The starting design is a 124-residue nanobody (VHH) modelled against immunity protein 22 of a polymorphic toxin system from the Chryseobacterium group.

Target sequence: MKIDISYIGKITIKSLRDYILDNELEDEKVIILNKYNFDDIILEHLSTYKESAKFPYYIIGTLIEEDPFSRISLNRIGVINDYDYDFDYNNEDSDLNFY

Starting binder: QVQLVESGGGLVQPGGSLRLSCAASGFTFSRFAMSWVRQPPGKGLEWVSGINSNGDNTTYADSVEGRFTIIRDNDKKMVYLQMTSLKTEDTAVYYCAREPRSRRNFGGRLGKVEGQGTQVTVSS

The two are predicted to dock like this:
């Protein structure tokens, strides 16, 4: 599986949006982020909109997710096809409970 | 199961201080951003503050910035809200909440008001 890794400067909701538009990302693309950059996006959403981020999380139609492969360095973004991303809810963090 | 237990509320005069505590269990605490929300009498929930999973990024509602400080201790699985310069408008039930990270967290609804909350009353 090939991951297109890029540096876009500071990773924010705006910079991700600008990247998606400037690169005309196709509908099947997913942006994956390092754990800490993903944390920052979740917190930015909360402070900006005064409400919790909703999942799946999209920026102008592009899915934004935490890197499940541990290959994306801090302050870099990865771009993959959506069919390469594992959406398995049942294997997400064993301490998560169904509600 | 996820449990969030708030404590530390009480009756305090305007200008006073309180420190709220939130004890977390039933999940890997250090993976999640956490927040404080409050419910003033007769009103809906209002976001107060947030902190990222490792504690190095914090955010505050405009109404509390400069007066409240959110802190977490991942070793103890605790979140705190240090409140100073309290105003009568801060009177509310305060809840801690776990912020979602995935679909498994049901679209951002998980843990926002899981506990009983802790009452803060600011009155002269």
């Amino acid at each position: 599986m090939k991951i297109d890794i890029s540096y876009i400067g500071k990773i924010t909701i705006k910079s991700l949006r600008d990247y998606i538009l400037d690169n005309e990302l196709e509908d099947e693309k997913v942006i994956i982020l390092n754990k800490y950059n993903f944390d920052d996006i979740i917190l930015e959403h909360l402070s900006t909109y005064k409400e919790s981020a909703k999942f799946p999380y999209y920026i102008i139609g592009t899915l934004i997710e935490e890197d499940p492969f541990s290959r994306i360095s801090l302050n870099r973004i990865g771009v993959i096809n959506d069919y390469d991303y594992d959406f398995d809810y049942n294997n997400e963090d064993s301490d998560l409970n169904f509600y | 199961q996820v449990q969030l237990v708030e404590s530390g509320g009480g009756l305090v005069q305007p200008g006073g201080s309180l420190r709220l505590s939130c004890a977390a269990s039933g999940f890997t605490f250090s993976r999640f951003a956490m927040s404080w929300v409050r419910q003033p009498p007769g009103k809906g929930l209002e976001w107060v503050s947030g902190i990222n999973s490792n504690g190095d990024n914090t955010t505050y509602a405009d109404s509390v910035e400069g007066r409240f400080t959110i802190i977490r201790d991942n070793d103890k699985k605790m979140v705190y809200l240090q409140m100073t310069s309290l105003k009568t408008e801060d009177t509310a039930v305060y809840y801690c909440a776990r912020e979602p990270r995935s679909r498994r967290n049901f679209g951002g609804r998980l843990g926002k008001v899981e506990g009983q909350g802790t009452q803060v009353t600011v009155s002269s």

All structures and binding effects here are computed, not measured, and may be mistaken. Numbering runs sequentially along each chain rather than following an antibody scheme.

The binder sits against a target helix bearing both acidic and hydrophobic side chains. Binder Arg101 forms salt bridges with target Asp39 and Glu66, while binder Trp47 and Thr59 together cover target Leu43, Leu46 and Ser47. Each variant is compared with the baseline, the best design so far. Residues belong to the binder unless marked as the target's.

## Variant 1

Would Thr28Lys be likely to compromise the binder's hold?

Yes, the hold is predicted to loosen. Thr28, in CDR1, has no steady target contact, yet with lysine the binder cannot be placed reliably. The contacts do not explain why.

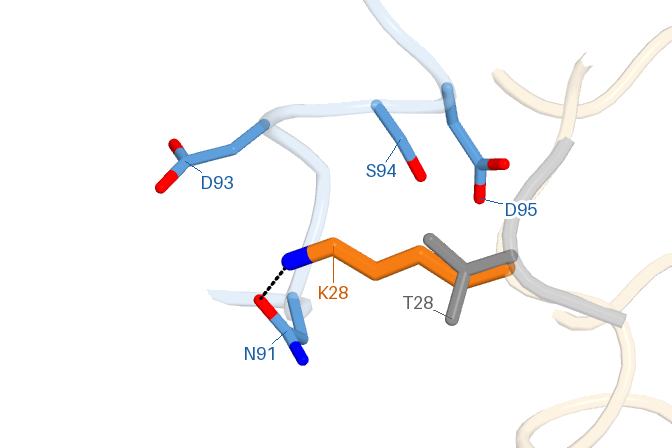
Thr28Lys, with the old side chain gray, the new one orange, and target Asn91, Asp93, Ser94 and Asp95 blue. Here and below, any dashes link polar atoms that lie close in one sampled model; some don't hold up in repeat predictions, and the text doesn't count them.

## Variant 2

What would you expect Asn54Arg to do to binding?

It is predicted to strengthen it, and is carried forward. In CDR2, both side chains rest against target Tyr36. Arginine's longer chain and flat guanidinium group may cover the aromatic ring better.

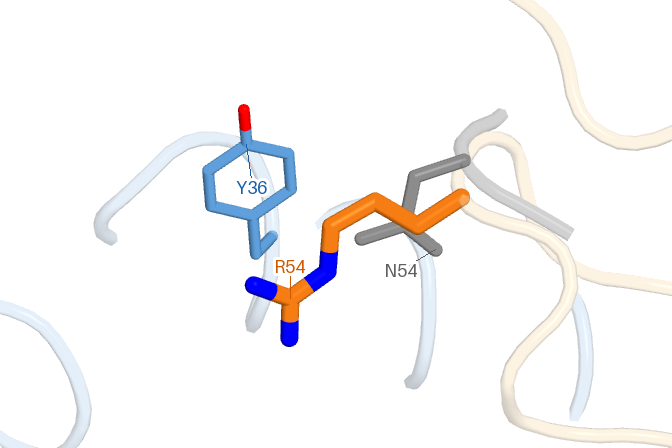
Asn54Arg beside target Tyr36.

## Variant 3

After Arg101Leu, how well does the nanobody bind?

Far less well, by prediction. Arg101, in CDR3, pairs with target Asp39 and Glu66, hydrogen-bonds to the backbone of target Lys35 and leans on target Ile42. Leucine can supply none of those polar links, which may be why no dependable pose emerges.

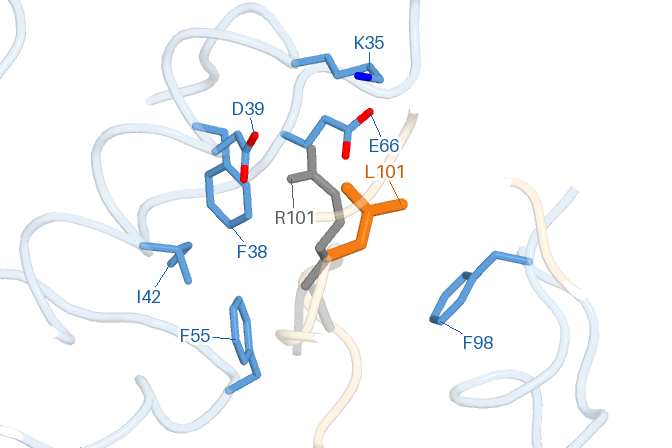
Arg101Leu among target Lys35, Asp39, Ile42 and Glu66.

## Variant 4

If only improvements are worth keeping, does Phe27Tyr qualify?

It does not; predicted binding goes down. Neither ring makes lasting contact with the target from this CDR1 position, so the cost of the added hydroxyl is unexplained.

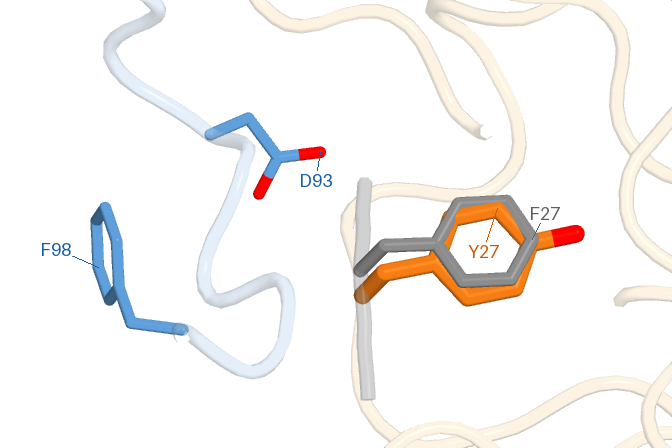
Phe27Tyr with target Asp93 and Phe98.

## Variant 5

How does Arg101Pro affect the bound state?

The modelled complex is greatly destabilised, and its arrangement becomes uncertain. Proline removes the charge that pairs with target Asp39 and Glu66, and may also constrain the loop beside binder Pro100.

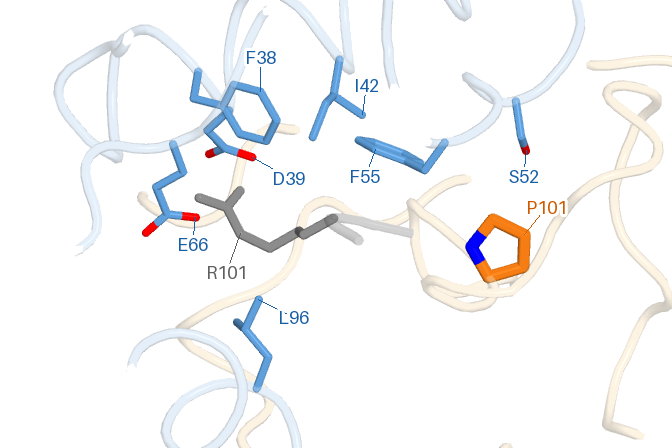
Arg101Pro laid onto the baseline pose, with target Asp39, Ile42 and Glu66.

## Variant 6

Does Gly50Val raise binding?

No, it is predicted to lower it sharply. Gly50, at the base of CDR2, just grazes target Leu43 and Leu46. With valine there is no convincing pose, suggesting that this close approach leaves no room for a branched side chain.

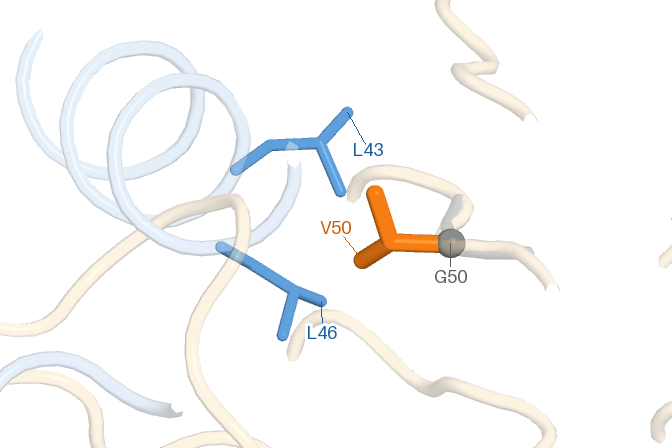
Gly50Val laid onto the baseline pose, with target Leu43 and Leu46.

## Variant 7

Is Asn57Val likely to compromise the hold on the target?

Yes, a weaker hold is expected. Asn57, in CDR2, hydrogen-bonds to target Asp40 and lies against target Leu43. Valine keeps only the packing, and a new bond from the backbone of binder Ala33 to target Asp39 apparently fails to compensate.

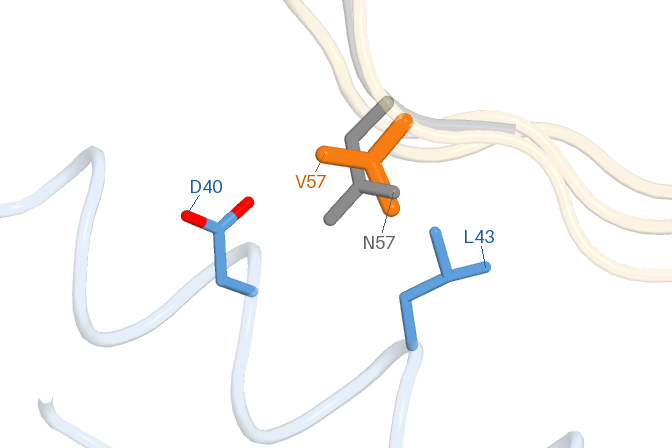
Asn57Val beside target Asp40 and Leu43.

## Variant 8

What, if anything, should Asn57Glu do to binding strength?

It is expected to weaken it greatly, leaving no reliable pose. An amide that bonds to target Asp40 gives way to a carboxylate that probably repels it, which could explain why glutamate fares worse than valine.

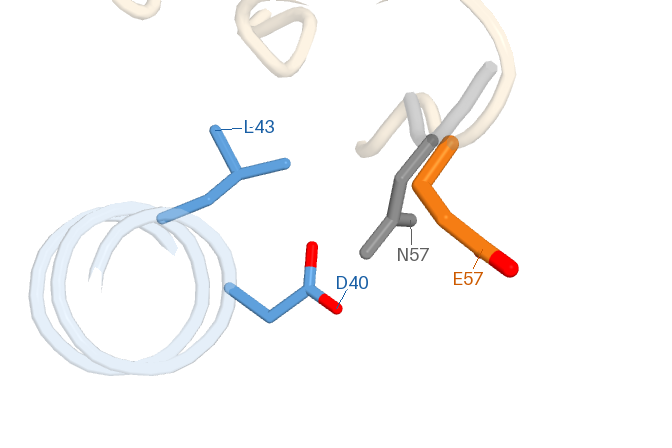
Asn57Glu beside target Asp40 and Leu43.

## Variant 9

How well does the nanobody bind with Ser102Tyr?

Less well than the baseline, in the model. Serine brushes target Phe55 and Leu96, whereas tyrosine settles against target Phe98 and the binder shifts. Binder Arg103 gains a salt bridge to target Glu65, and binder Asn105 meets target Lys54 and Phe55, but binder Arg31 loses its bridge to target Glu66. The bulky CDR3 ring seems to impose a poorer overall fit despite the new contacts.

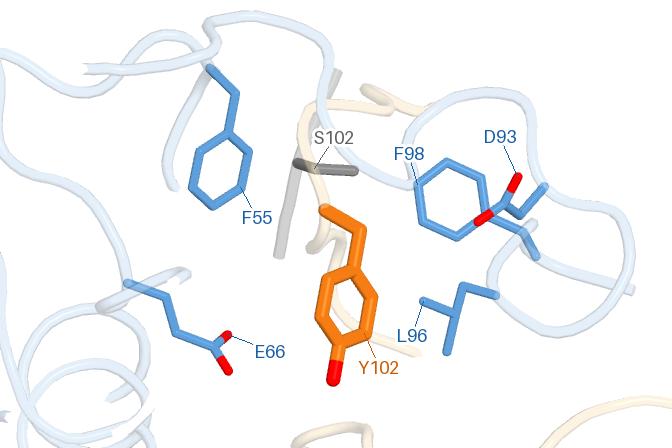
Ser102Tyr with target Phe55, Glu66, Leu96 and Phe98.

## Variant 10

Does Arg101Tyr qualify as an improvement?

No; computed binding falls steeply, with no trustworthy pose. Tyrosine offers bulk and a hydrogen-bonding group but cannot form salt bridges with target Asp39 and Glu66. Together with leucine and proline, it points to a need for arginine's charge and reach.

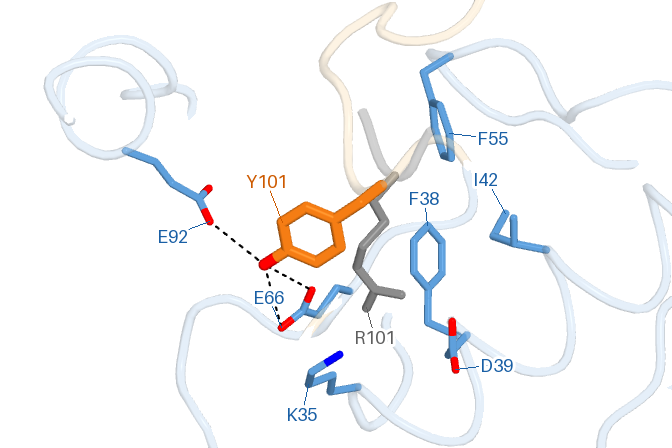
Arg101Tyr among target Lys35, Asp39, Ile42 and Glu66.

## Variant 11

How would you describe the impact of Phe106Gly on the bound state?

The complex is predicted to be stabilised, and the substitution joins Asn54Arg in the baseline. Neither residue steadily touches the target, but binder Arg103 gains a salt bridge with target Glu65. Glycine's flexibility may help CDR3 settle.

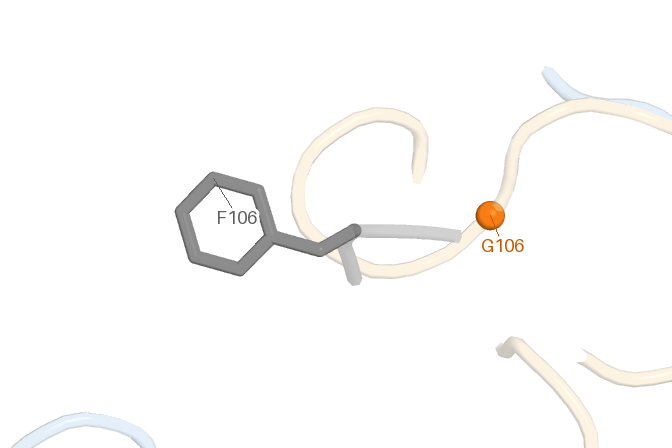
Phe106Gly with the old binder laid onto the new pose and no target residue close enough to draw.

## Variant 12

Does Leu110Gly increase binding?

No, it lowers predicted binding. Leu110, in CDR3, lightly touches target Glu51 and Ser52; glycine skims target Ser52, Ala53, Lys54 and Phe98 in a shifted pose. Binder Gly107 gains a backbone bond with target Phe55, but binder Pro100 and Arg103 lose contacts with target Ser52 and Glu65, respectively. The leucine may help position the loop.

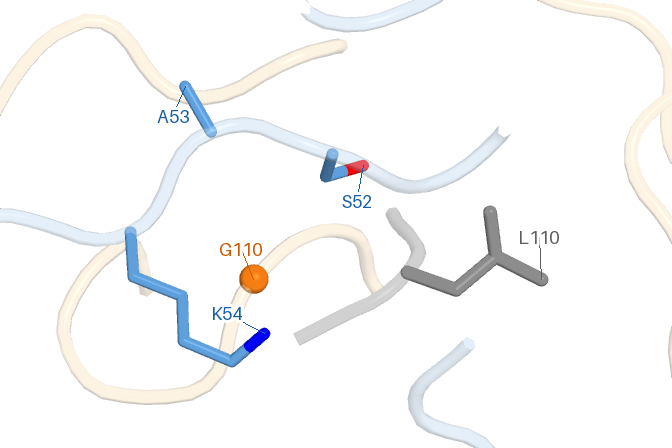
Leu110Gly with the old binder laid onto the new pose, near target Ser52, Ala53 and Lys54.

## Variant 13

Would Arg31Gln loosen or tighten the binder's hold?

It is predicted to loosen it. In this baseline, Arg31 of CDR1 only grazes target Glu66, and glutamine has no stable partner. Contacts rearrange elsewhere: binder Arg109 engages target Glu51 and Ser52, while binder Arg101 loses target Lys35 and Phe38. Losing a positive charge near an acidic surface may contribute.

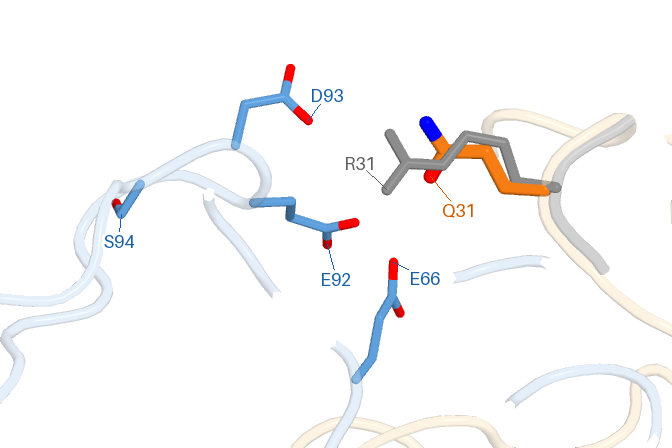
Arg31Gln with target Glu66, Glu92, Asp93 and Ser94.

## Variant 14

What effect on binding would you expect from Phe32Met?

A large weakening is predicted. Phe32, in CDR1, rests on target Asp95, while methionine finds no steady contact. Binder Arg103 also loses target Glu65 and Asp88, so the rigid ring may support neighbouring CDR3.

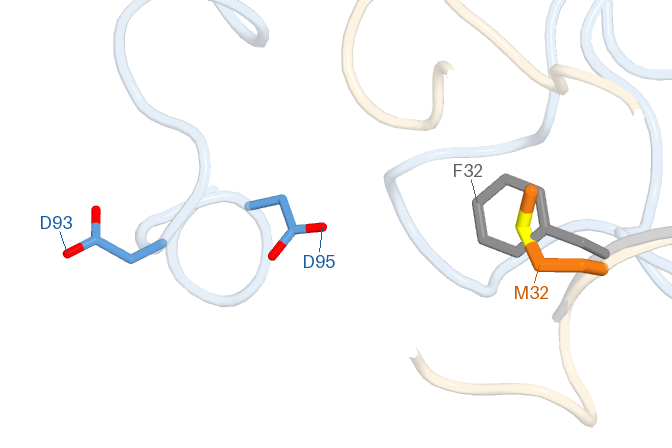
Phe32Met with target Asp93 and Asp95.

## Variant 15

After Pro100Leu, how well does the design bind?

Much less well, according to the prediction. Pro100 fits against target Ser52 and Phe55, and leucine leaves the binder's placement uncertain. Proline's compact ring probably both suits this spot and shapes the backbone leading into binder Arg101.

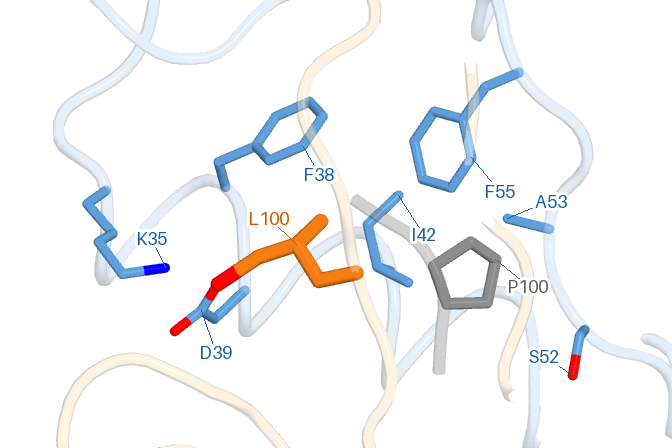
Pro100Leu with target Ile42, Ser52 and Phe55.

## Variant 16

With a budget only for tighter binders, does Ser35Phe qualify?

It does not; modelled binding drops sharply. Ser35, just past CDR1, makes glancing contact with target Leu46. Phenylalanine yields no clear pose, plausibly because it crowds the target helix.

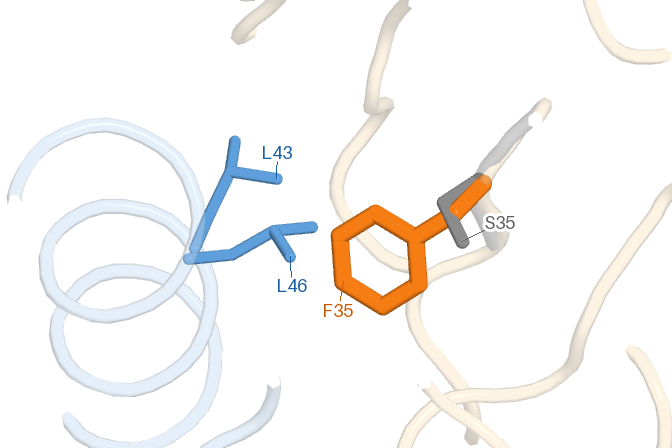
Ser35Phe laid onto the baseline pose, with target Leu43 and Leu46.

## Variant 17

What does Lys112Glu do to the bound state?

It stabilises the computed complex and is kept. Neither side chain, late in CDR3, has a steady target contact, but binder Arg109 gains a backbone-to-backbone hydrogen bond with target Ser52. The charge reversal may act indirectly, through the loop's shape.

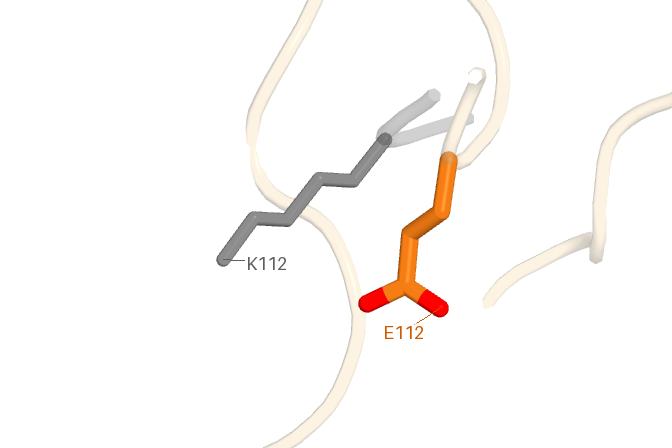
Lys112Glu, with no target residue close enough to draw.

## What the predictions favor

The best design carries Asn54Arg, Phe106Gly and Lys112Glu. It is predicted to bind far better than the start, with a confidently modelled interface.

Final binder: QVQLVESGGGLVQPGGSLRLSCAASGFTFSRFAMSWVRQPPGKGLEWVSGINSRGDNTTYADSVEGRFTIIRDNDKKMVYLQMTSLKTEDTAVYYCAREPRSRRNGGGRLGEVEGQGTQVTVSS

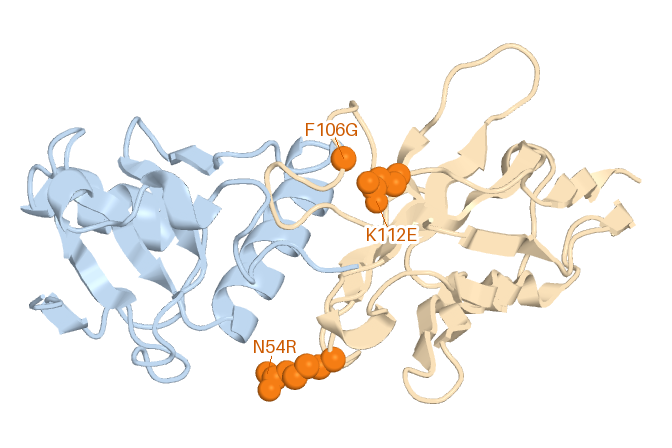
The final complex, with the target pale blue, the binder pale orange, and Asn54Arg, Phe106Gly and Lys112Glu as orange spheres.

The predictions favor a binder that meets the target's acids with positive charge and hydrogen-bond donors: Arg101 for target Asp39 and Glu66, Arg31 near target Glu66, Ser53 for target Asp39, and Asn52 and Asn57 for target Asp40. Packing comes from Trp47 and Thr59 along the target helix, Pro100 against target Ser52 and Phe55, and Arg54 on target Tyr36.

They also favor keeping binder Phe27, Thr28, Phe32 and Leu110, with glycine at 106 and glutamate at 112, where the benefit appears indirect. The changes to avoid are removing the charge at binder position 101, putting an acid at 57, replacing the proline at 100 with a larger side chain, and adding bulk at 35, 50 or 102.